# Nanobody recognition of a DUF2087 domain-containing protein

The target was a DUF2087 domain-containing protein: MTLDFDRDRETVFEKHRRNDSMPGNSALKLLVLEELLDREFEVGEVYENDEFTRRIGEHFAEPIHLRRELVNFGYARYDNRENEYEVRTLELSEADVRANSHLERHAKDLGVLE

The starting nanobody, numbered sequentially rather than by an antibody scheme: QVQLQESGGGLVQAGGSLRLSCAASGSTSGIISMGWYRQAPGKQRELVAVIIVDETFYADSVKGRFTISRDNAKNTVYLQMDSLRPEDTAVYYCNAKSGSFLAKSYWGQGTQVTVSS

Here is the predicted structure of the unmutated complex.
Amino acid sequence: MTLDFDRDRETVFEKHRRNDSMPGNSALKLLVLEELLDREFEVGEVYENDEFTRRIGEHFAEPIHLRRELVNFGYARYDNRENEYEVRTLELSEADVRANSHLERHAKDLGVLE
Amino acid sequence: QVQLQESGGGLVQAGGSLRLSCAASGSTSGIISMGWYRQAPGKQRELVAVIIVDETFYADSVKGRFTISRDNAKNTVYLQMDSLRPEDTAVYYCNAKSGSFLAKSYWGQGTQVTVSS
Repeated sequence: MTLDFDRDRETVFEKHRRNDSMPGNSALKLLVLEELLDREFEVGEVYENDEFTRRIGEHFAEPIHLRRELVNFGYARYDNRENEYEVRTLELSEADVRANSHLERHAKDLGVLE
Repeated sequence: QVQLQESGGGLVQAGGSLRLSCAASGSTSGIISMGWYRQAPGKQRELVAVIIVDETFYADSVKGRFTISRDNAKNTVYLQMDSLRPEDTAVYYCNAKSGSFLAKSYWGQGTQVTVSS
């Protein structure tokens, strides 16, 4: 069925939400972040800093760290003039991964990229 | 293209044990999730156990009785099923999934496990 991958994402998310911890492994971390985004945000919507942070904080005690990671991985964009975050995507494309040297290296090590 | 070859199913008495194997071949370097699902007649396919990257997950109904493991050198996952019960009777399917931004999922043909009273 077409929902099998989503079940893995939900499975990983619920474990780490219950434990109030992020995985150390980047691939698992992306699954947790993508499920968080799917639950709390809409693609293309803009959120003020406090609201963006509050929604993350519904699930994890360190929302500022996760907010930073969402920007660093390319899921969200930060506008420092307005102190706002835009959710850009719920899924990183190959281009998104190749634009981030850390993600690109990790994806190649996993064999997800050539 | 990934091919999954399952083995180890069969008939066993309640309280007994079976070990399922699933070997992956083909373009396996991008696989980050491998595991087992099962489907009894008239029921939905349900998760039994899965390894996602380096973490393991089990359905509540099998915790403490089933153990999933992986031999990375052989791209093979195993399901050790102990203390089997009649309600474990189902077709067991191996599943493998590619990378975090992929939508590709691969399934084996299934192996029948039947637990008699």

All structures and effects on binding are a model's predictions, presumably reasonable but not measured.

## CDR2 and the flanking loops

Under V50N/V53S/S105R, interaction with the target was predicted to be strongly disfavoured. In CDR2, V53 had rested against target L28 and V50 had grazed target D8, while S105 in CDR3 had grazed target D4. The mutant had no reliable pose. Losing nonpolar contact with L28 may have mattered, but no replacement was isolated, and the starting design remained the reference.

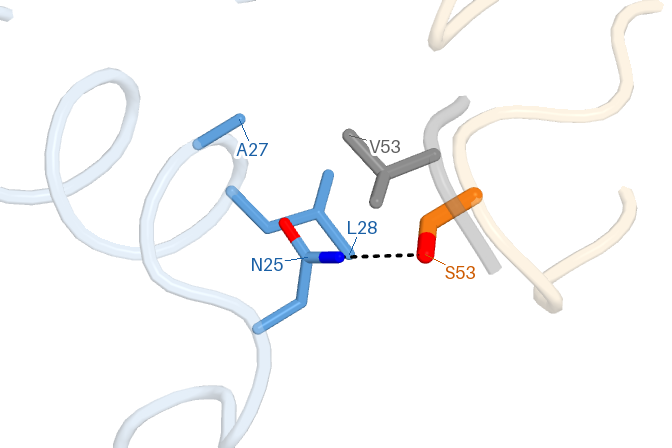
V53S beside target N25, A27 and L28, with the old side chain gray, the new one orange and target residues blue. These views use one predicted model apiece and draw its polar contacts as dashes; some don't hold up in repeat predictions, and the text doesn't count them.

The S29R mutant outperformed the reference in predicted binding. The CDR1 serine had only brushed target G111, whereas arginine lay against it and hydrogen-bonded to the backbone of target K108. A long, positive side chain plausibly suits the exposed carbonyls near the end of this helix. S29R was carried forward.

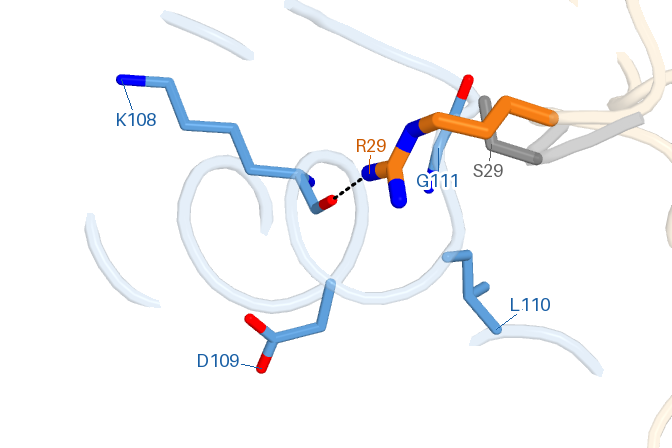
S29R with target K108, D109, L110 and G111.

Modeling suggested that, upon I52W/S100N/F101I, the binder lost affinity. I52 in CDR2 had nestled among target D8, V12 and L28. In CDR3, F101 had covered target E94, V97, V112 and L113, while S100 had no lasting partner. No dependable pose emerged, so crowding at 52 and lost aromatic surface at 101 remained only possibilities. The mutant was discarded.

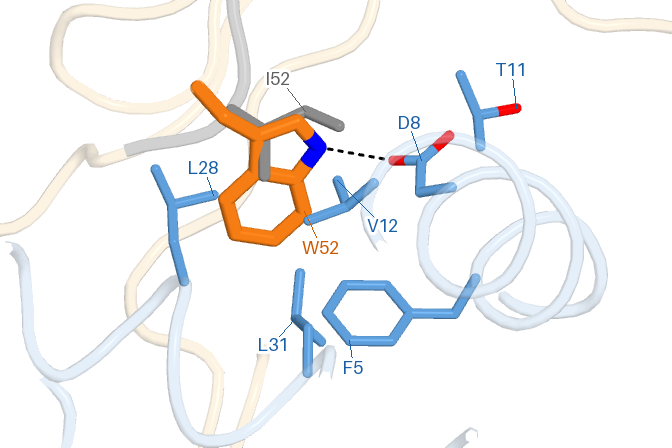
I52W among target F5, D8, T11, V12, L28 and L31.

Introduced alone into the reference, I52L produced a predicted loss in binding, and the complex could not be placed with confidence. Leucine matches isoleucine in size but branches farther from the backbone, so the site formed by target D8, V12 and L28 probably selected for shape as well as hydrophobicity. I52 stayed.

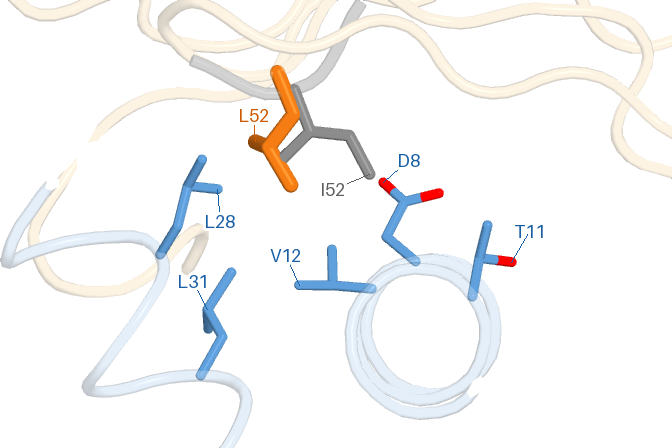
I52L among target D8, T11, V12, L28 and L31.

## Around the target's C-terminal segment

The G30F mutant was dropped, with weaker predicted binding. G30 in CDR1 had formed a backbone-to-backbone hydrogen bond with target L110. Phenylalanine lay against target L110 and G111 without that bond, and binder R29 lost its packing on G111. The ring may have disturbed the loop's close approach.

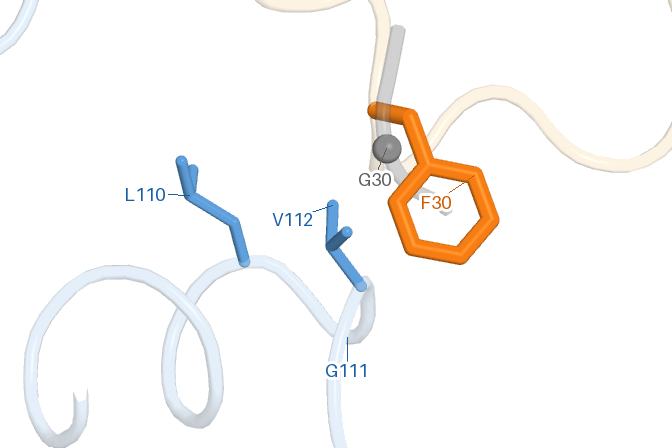
G30F against target L110, G111 and V112.

The modeled complex suggested that L102R tightened binding. The CDR3 leucine had scarcely reached target V112, and arginine found no steady partner, so the contacts did not explain the gain. This mutant became the reference.

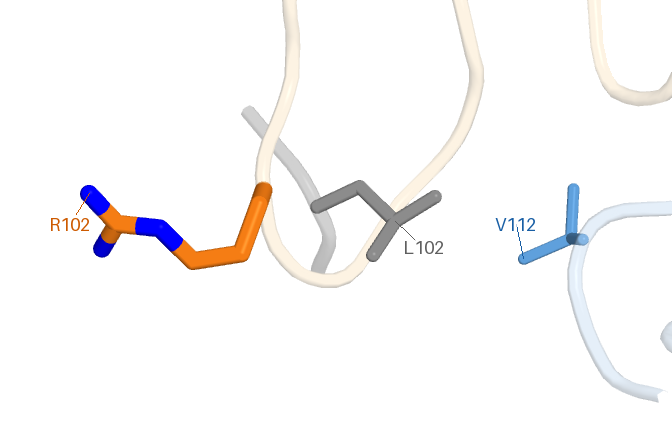
L102R near target V112.

With D54M/E55L/F101L, the computed interaction was heavily disfavoured. In CDR2, D54 had skimmed target N25 and L28, while E55 had formed a salt bridge with target K15, hydrogen-bonded to H16 and leaned on L28. Binder F101 had spanned target S93, E94, V97, V112 and L113. Leucine at 55 could supply neither polar bond, but without a credible pose or separate tests the cause stayed uncertain. None was retained.

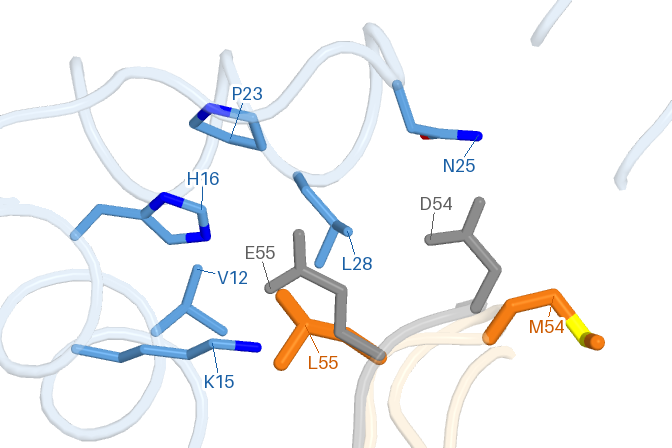
E55L and D54M laid onto the earlier design's pose, near target K15, H16, N25 and L28.

The G30M mutant fell far short of the reference in predicted binding and was set aside. In this reference, glycine had only lightly touched target L110, G111 and V112. Methionine settled against V112, an added hydrophobic contact that left the loss unexplained.

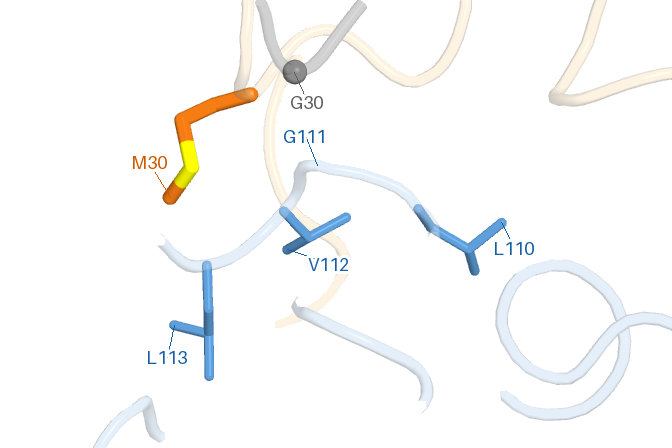
G30M beside target L110, G111, V112 and L113.

Upon G30Y, modeling indicated a large loss of affinity. Tyrosine pressed on target G111 and V112, and binder V53 gained contact with target L110. However, binder R29 lost its packing on G111, and K97 in CDR3 lost target D4 and F5. Such scattered changes suggested that the ring shifted the binder's seating. Glycine was kept.

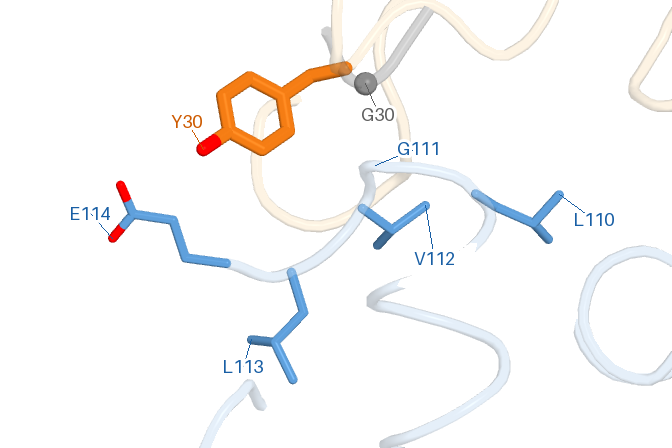
G30Y beside target residues L110 to E114.

## CDR3 and neighbouring CDR1

Placed in the reference, S100W produced a gain in predicted binding. Serine had merely grazed target V112, whereas tryptophan reached target A27, L30, A107 and V112, although binder F101 gave up its own contact with V112. The broad indole ring probably filled an unused hydrophobic space between target helices. S100W joined the reference.

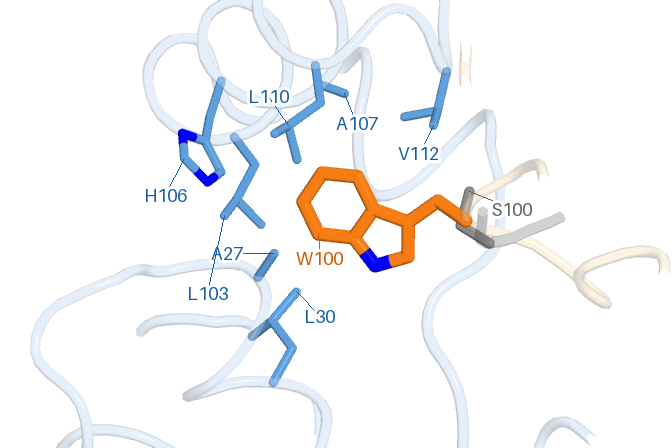
S100W among target A27, L30, L103, H106, A107 and V112.

The K97L/G99S/W100I mutant, all in CDR3, was rejected, with much weaker predicted binding. L97 touched target F5 and D8 but could not reproduce lysine's salt bridge to D8. S99, like glycine, only skimmed target V112. I100 kept target A27 and L30 and added F5 and L31, but lost A107 and V112. Binder F101 traded target S93 and E94 for V112, and framework L47 met target R7. The missing charge pair and the smaller side chain at 100 were both plausible causes.

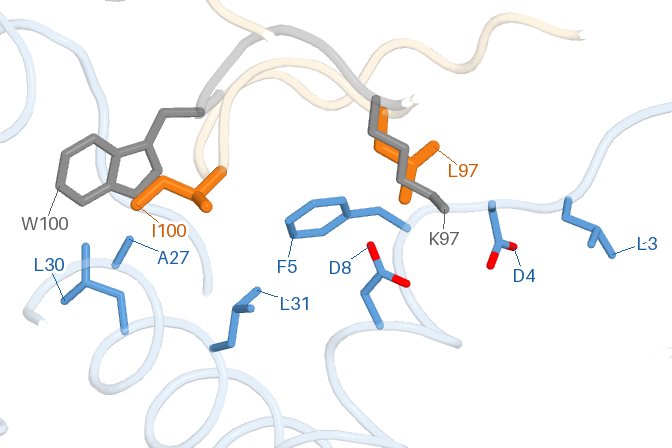
W100I and K97L with target D4, F5, D8, A27, L30 and L31.

With G30M tried again, now alongside W100, the modeled complex pointed to much looser binding. Methionine lay against target G111 and V112, where glycine had made only glancing contact. The contacts again offered no explanation, and the reference was unchanged.

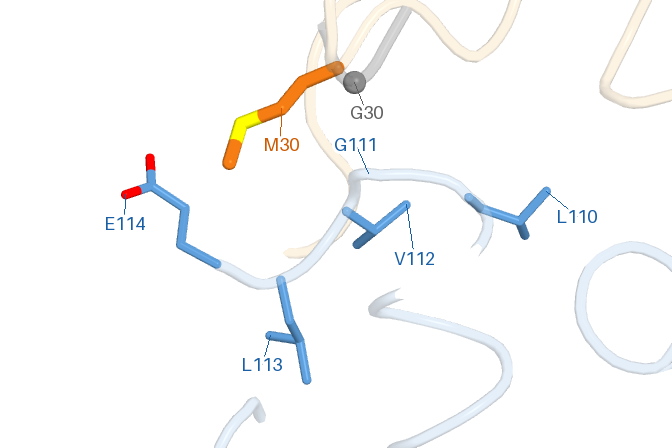
G30M near target residues L110 to E114.

## The CDR2 and CDR1 sides of the interface

Under D54T, interaction with the target was expected to be disfavoured. Threonine, like aspartate, hardly touched target N25 and L28. Binder W100 gained target V97, but binder I52 lost target L28. D54 may therefore have acted indirectly, by shaping the CDR2 turn, and it was retained.

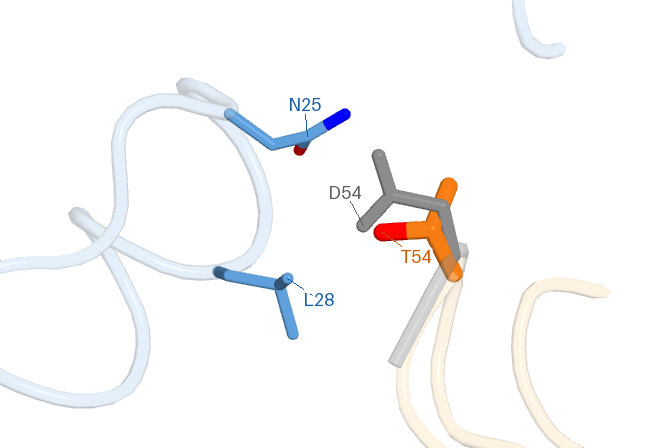
D54T near target N25 and L28.

The R29M/G30H/T56G mutant underperformed the reference by a wide margin in predicted binding. M29 only brushed target L110 and G111, giving up arginine's hydrogen bond to the target K108 backbone. H30 hydrogen-bonded to the backbone of target G111 and packed against G111 and V112. In CDR2, G56 formed a backbone hydrogen bond to target K15, which threonine had only grazed. The new bonds apparently did not offset the changes in CDR1, though no replacement could be singled out. None was adopted.

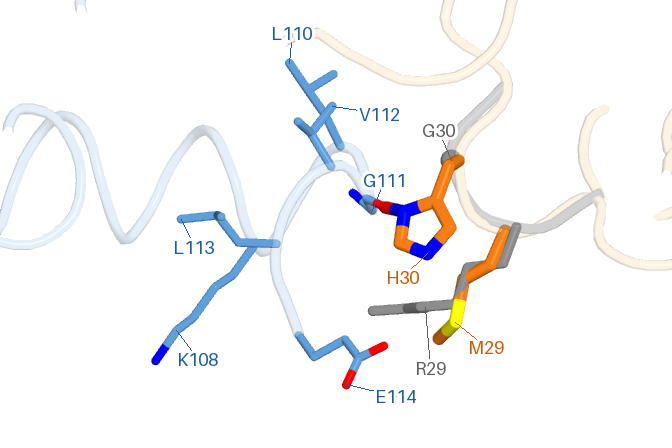
G30H and R29M with target K108, L110, G111 and V112.

Modeling suggested that, upon G30M/S98T/G99P, the binder gained affinity. M30 lay against target G111 and V112 and, unlike in the single mutants, formed the backbone hydrogen bond with target L110. In CDR3, T98 lightly touched target F5, where serine had no steady partner, and P99 rested on V112, which glycine had only skimmed. Binder R29 and I32 gained target L110 and binder V53 gained target N25, while binder I52 lost target T11 and binder W100 lost V112.

G30M alone had fared much worse in this same reference, so one or both CDR3 replacements made the difference. Proline may have stiffened CDR3 in a shape that let CDR1 seat with its methionine. All three were carried forward.

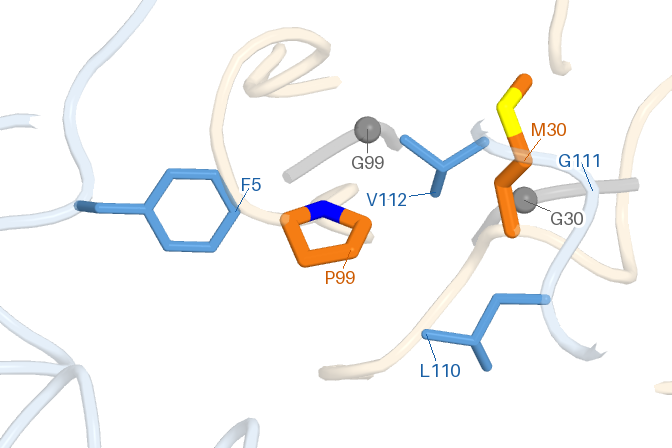
G30M and G99P with target F5, L110, G111 and V112.

Introduced into this reference, E55M produced a large predicted loss in binding. Methionine still lay against target K15, H16 and L28, but the salt bridge to K15 and the hydrogen bond to H16 disappeared. Binder I32, I52 and V53 also lost contact with target L110, L28 and N25, respectively. As the earlier mutant containing E55L had hinted, nonpolar packing seemed a poor substitute for the carboxylate. E55 stayed.

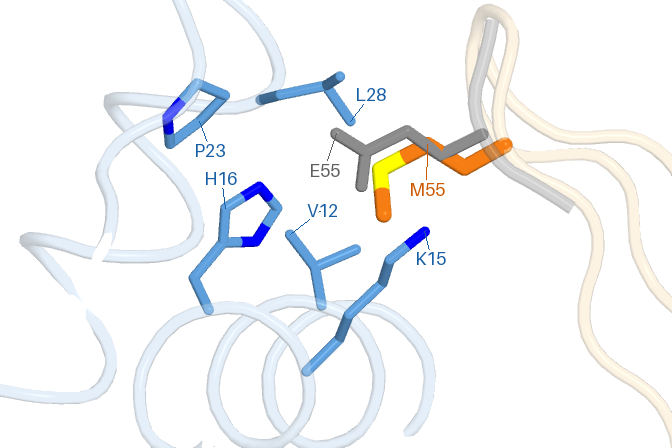
E55M among target V12, K15, H16, P23 and L28.

## The interface as a whole

The best design carried S29R/G30M/S98T/G99P/S100W/L102R and was predicted to bind far better than the start, with a confidently modeled interface.

Its sequence: QVQLQESGGGLVQAGGSLRLSCAASGSTRMIISMGWYRQAPGKQRELVAVIIVDETFYADSVKGRFTISRDNAKNTVYLQMDSLRPEDTAVYYCNAKTPWFRAKSYWGQGTQVTVSS

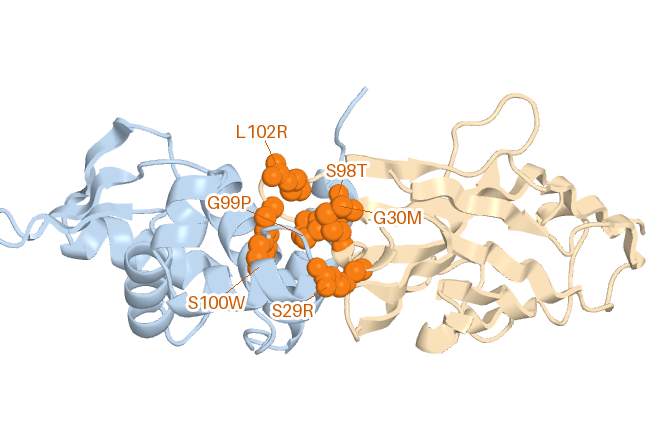
The final complex, with the target pale blue, the binder pale orange and side chains that differ from the start as orange spheres.

The predictions favoured a binder that met the target's N-terminal helix with complementary charges: E55 against target K15 and H16, and K97 against target D8, which also hydrogen-bonded to binder S33. Beside these, they favoured β-branched I52 against target V12 and L28, supported by binder V53 on target N25 and L28 and binder F57 on target T11, V12 and K15.

In CDR3, they favoured large aromatic side chains. W100 finally lay among target S26, A27, L30, L103, H106 and A107, while F101, never replaced alone, covered target S93, E94, V97, V112 and L113. Arginine was preferred at 29 and 102. In the final model, R29 rested on target L110 and R102 hydrogen-bonded to the target V112 backbone, neither as first modeled. Position 30 did best with its backbone bonded to target L110, and methionine was favoured there only in the company of T98 and P99.

The predictions argued against making E55 nonpolar, reshaping I52, exchanging D54 for threonine or adding bulk at 30 on its own. Less certainly, they argued against removing the charge of K97 or shrinking W100 and F101. Extra hydrophobic contact was no guarantee of a predicted gain, particularly when it cost an existing polar bond.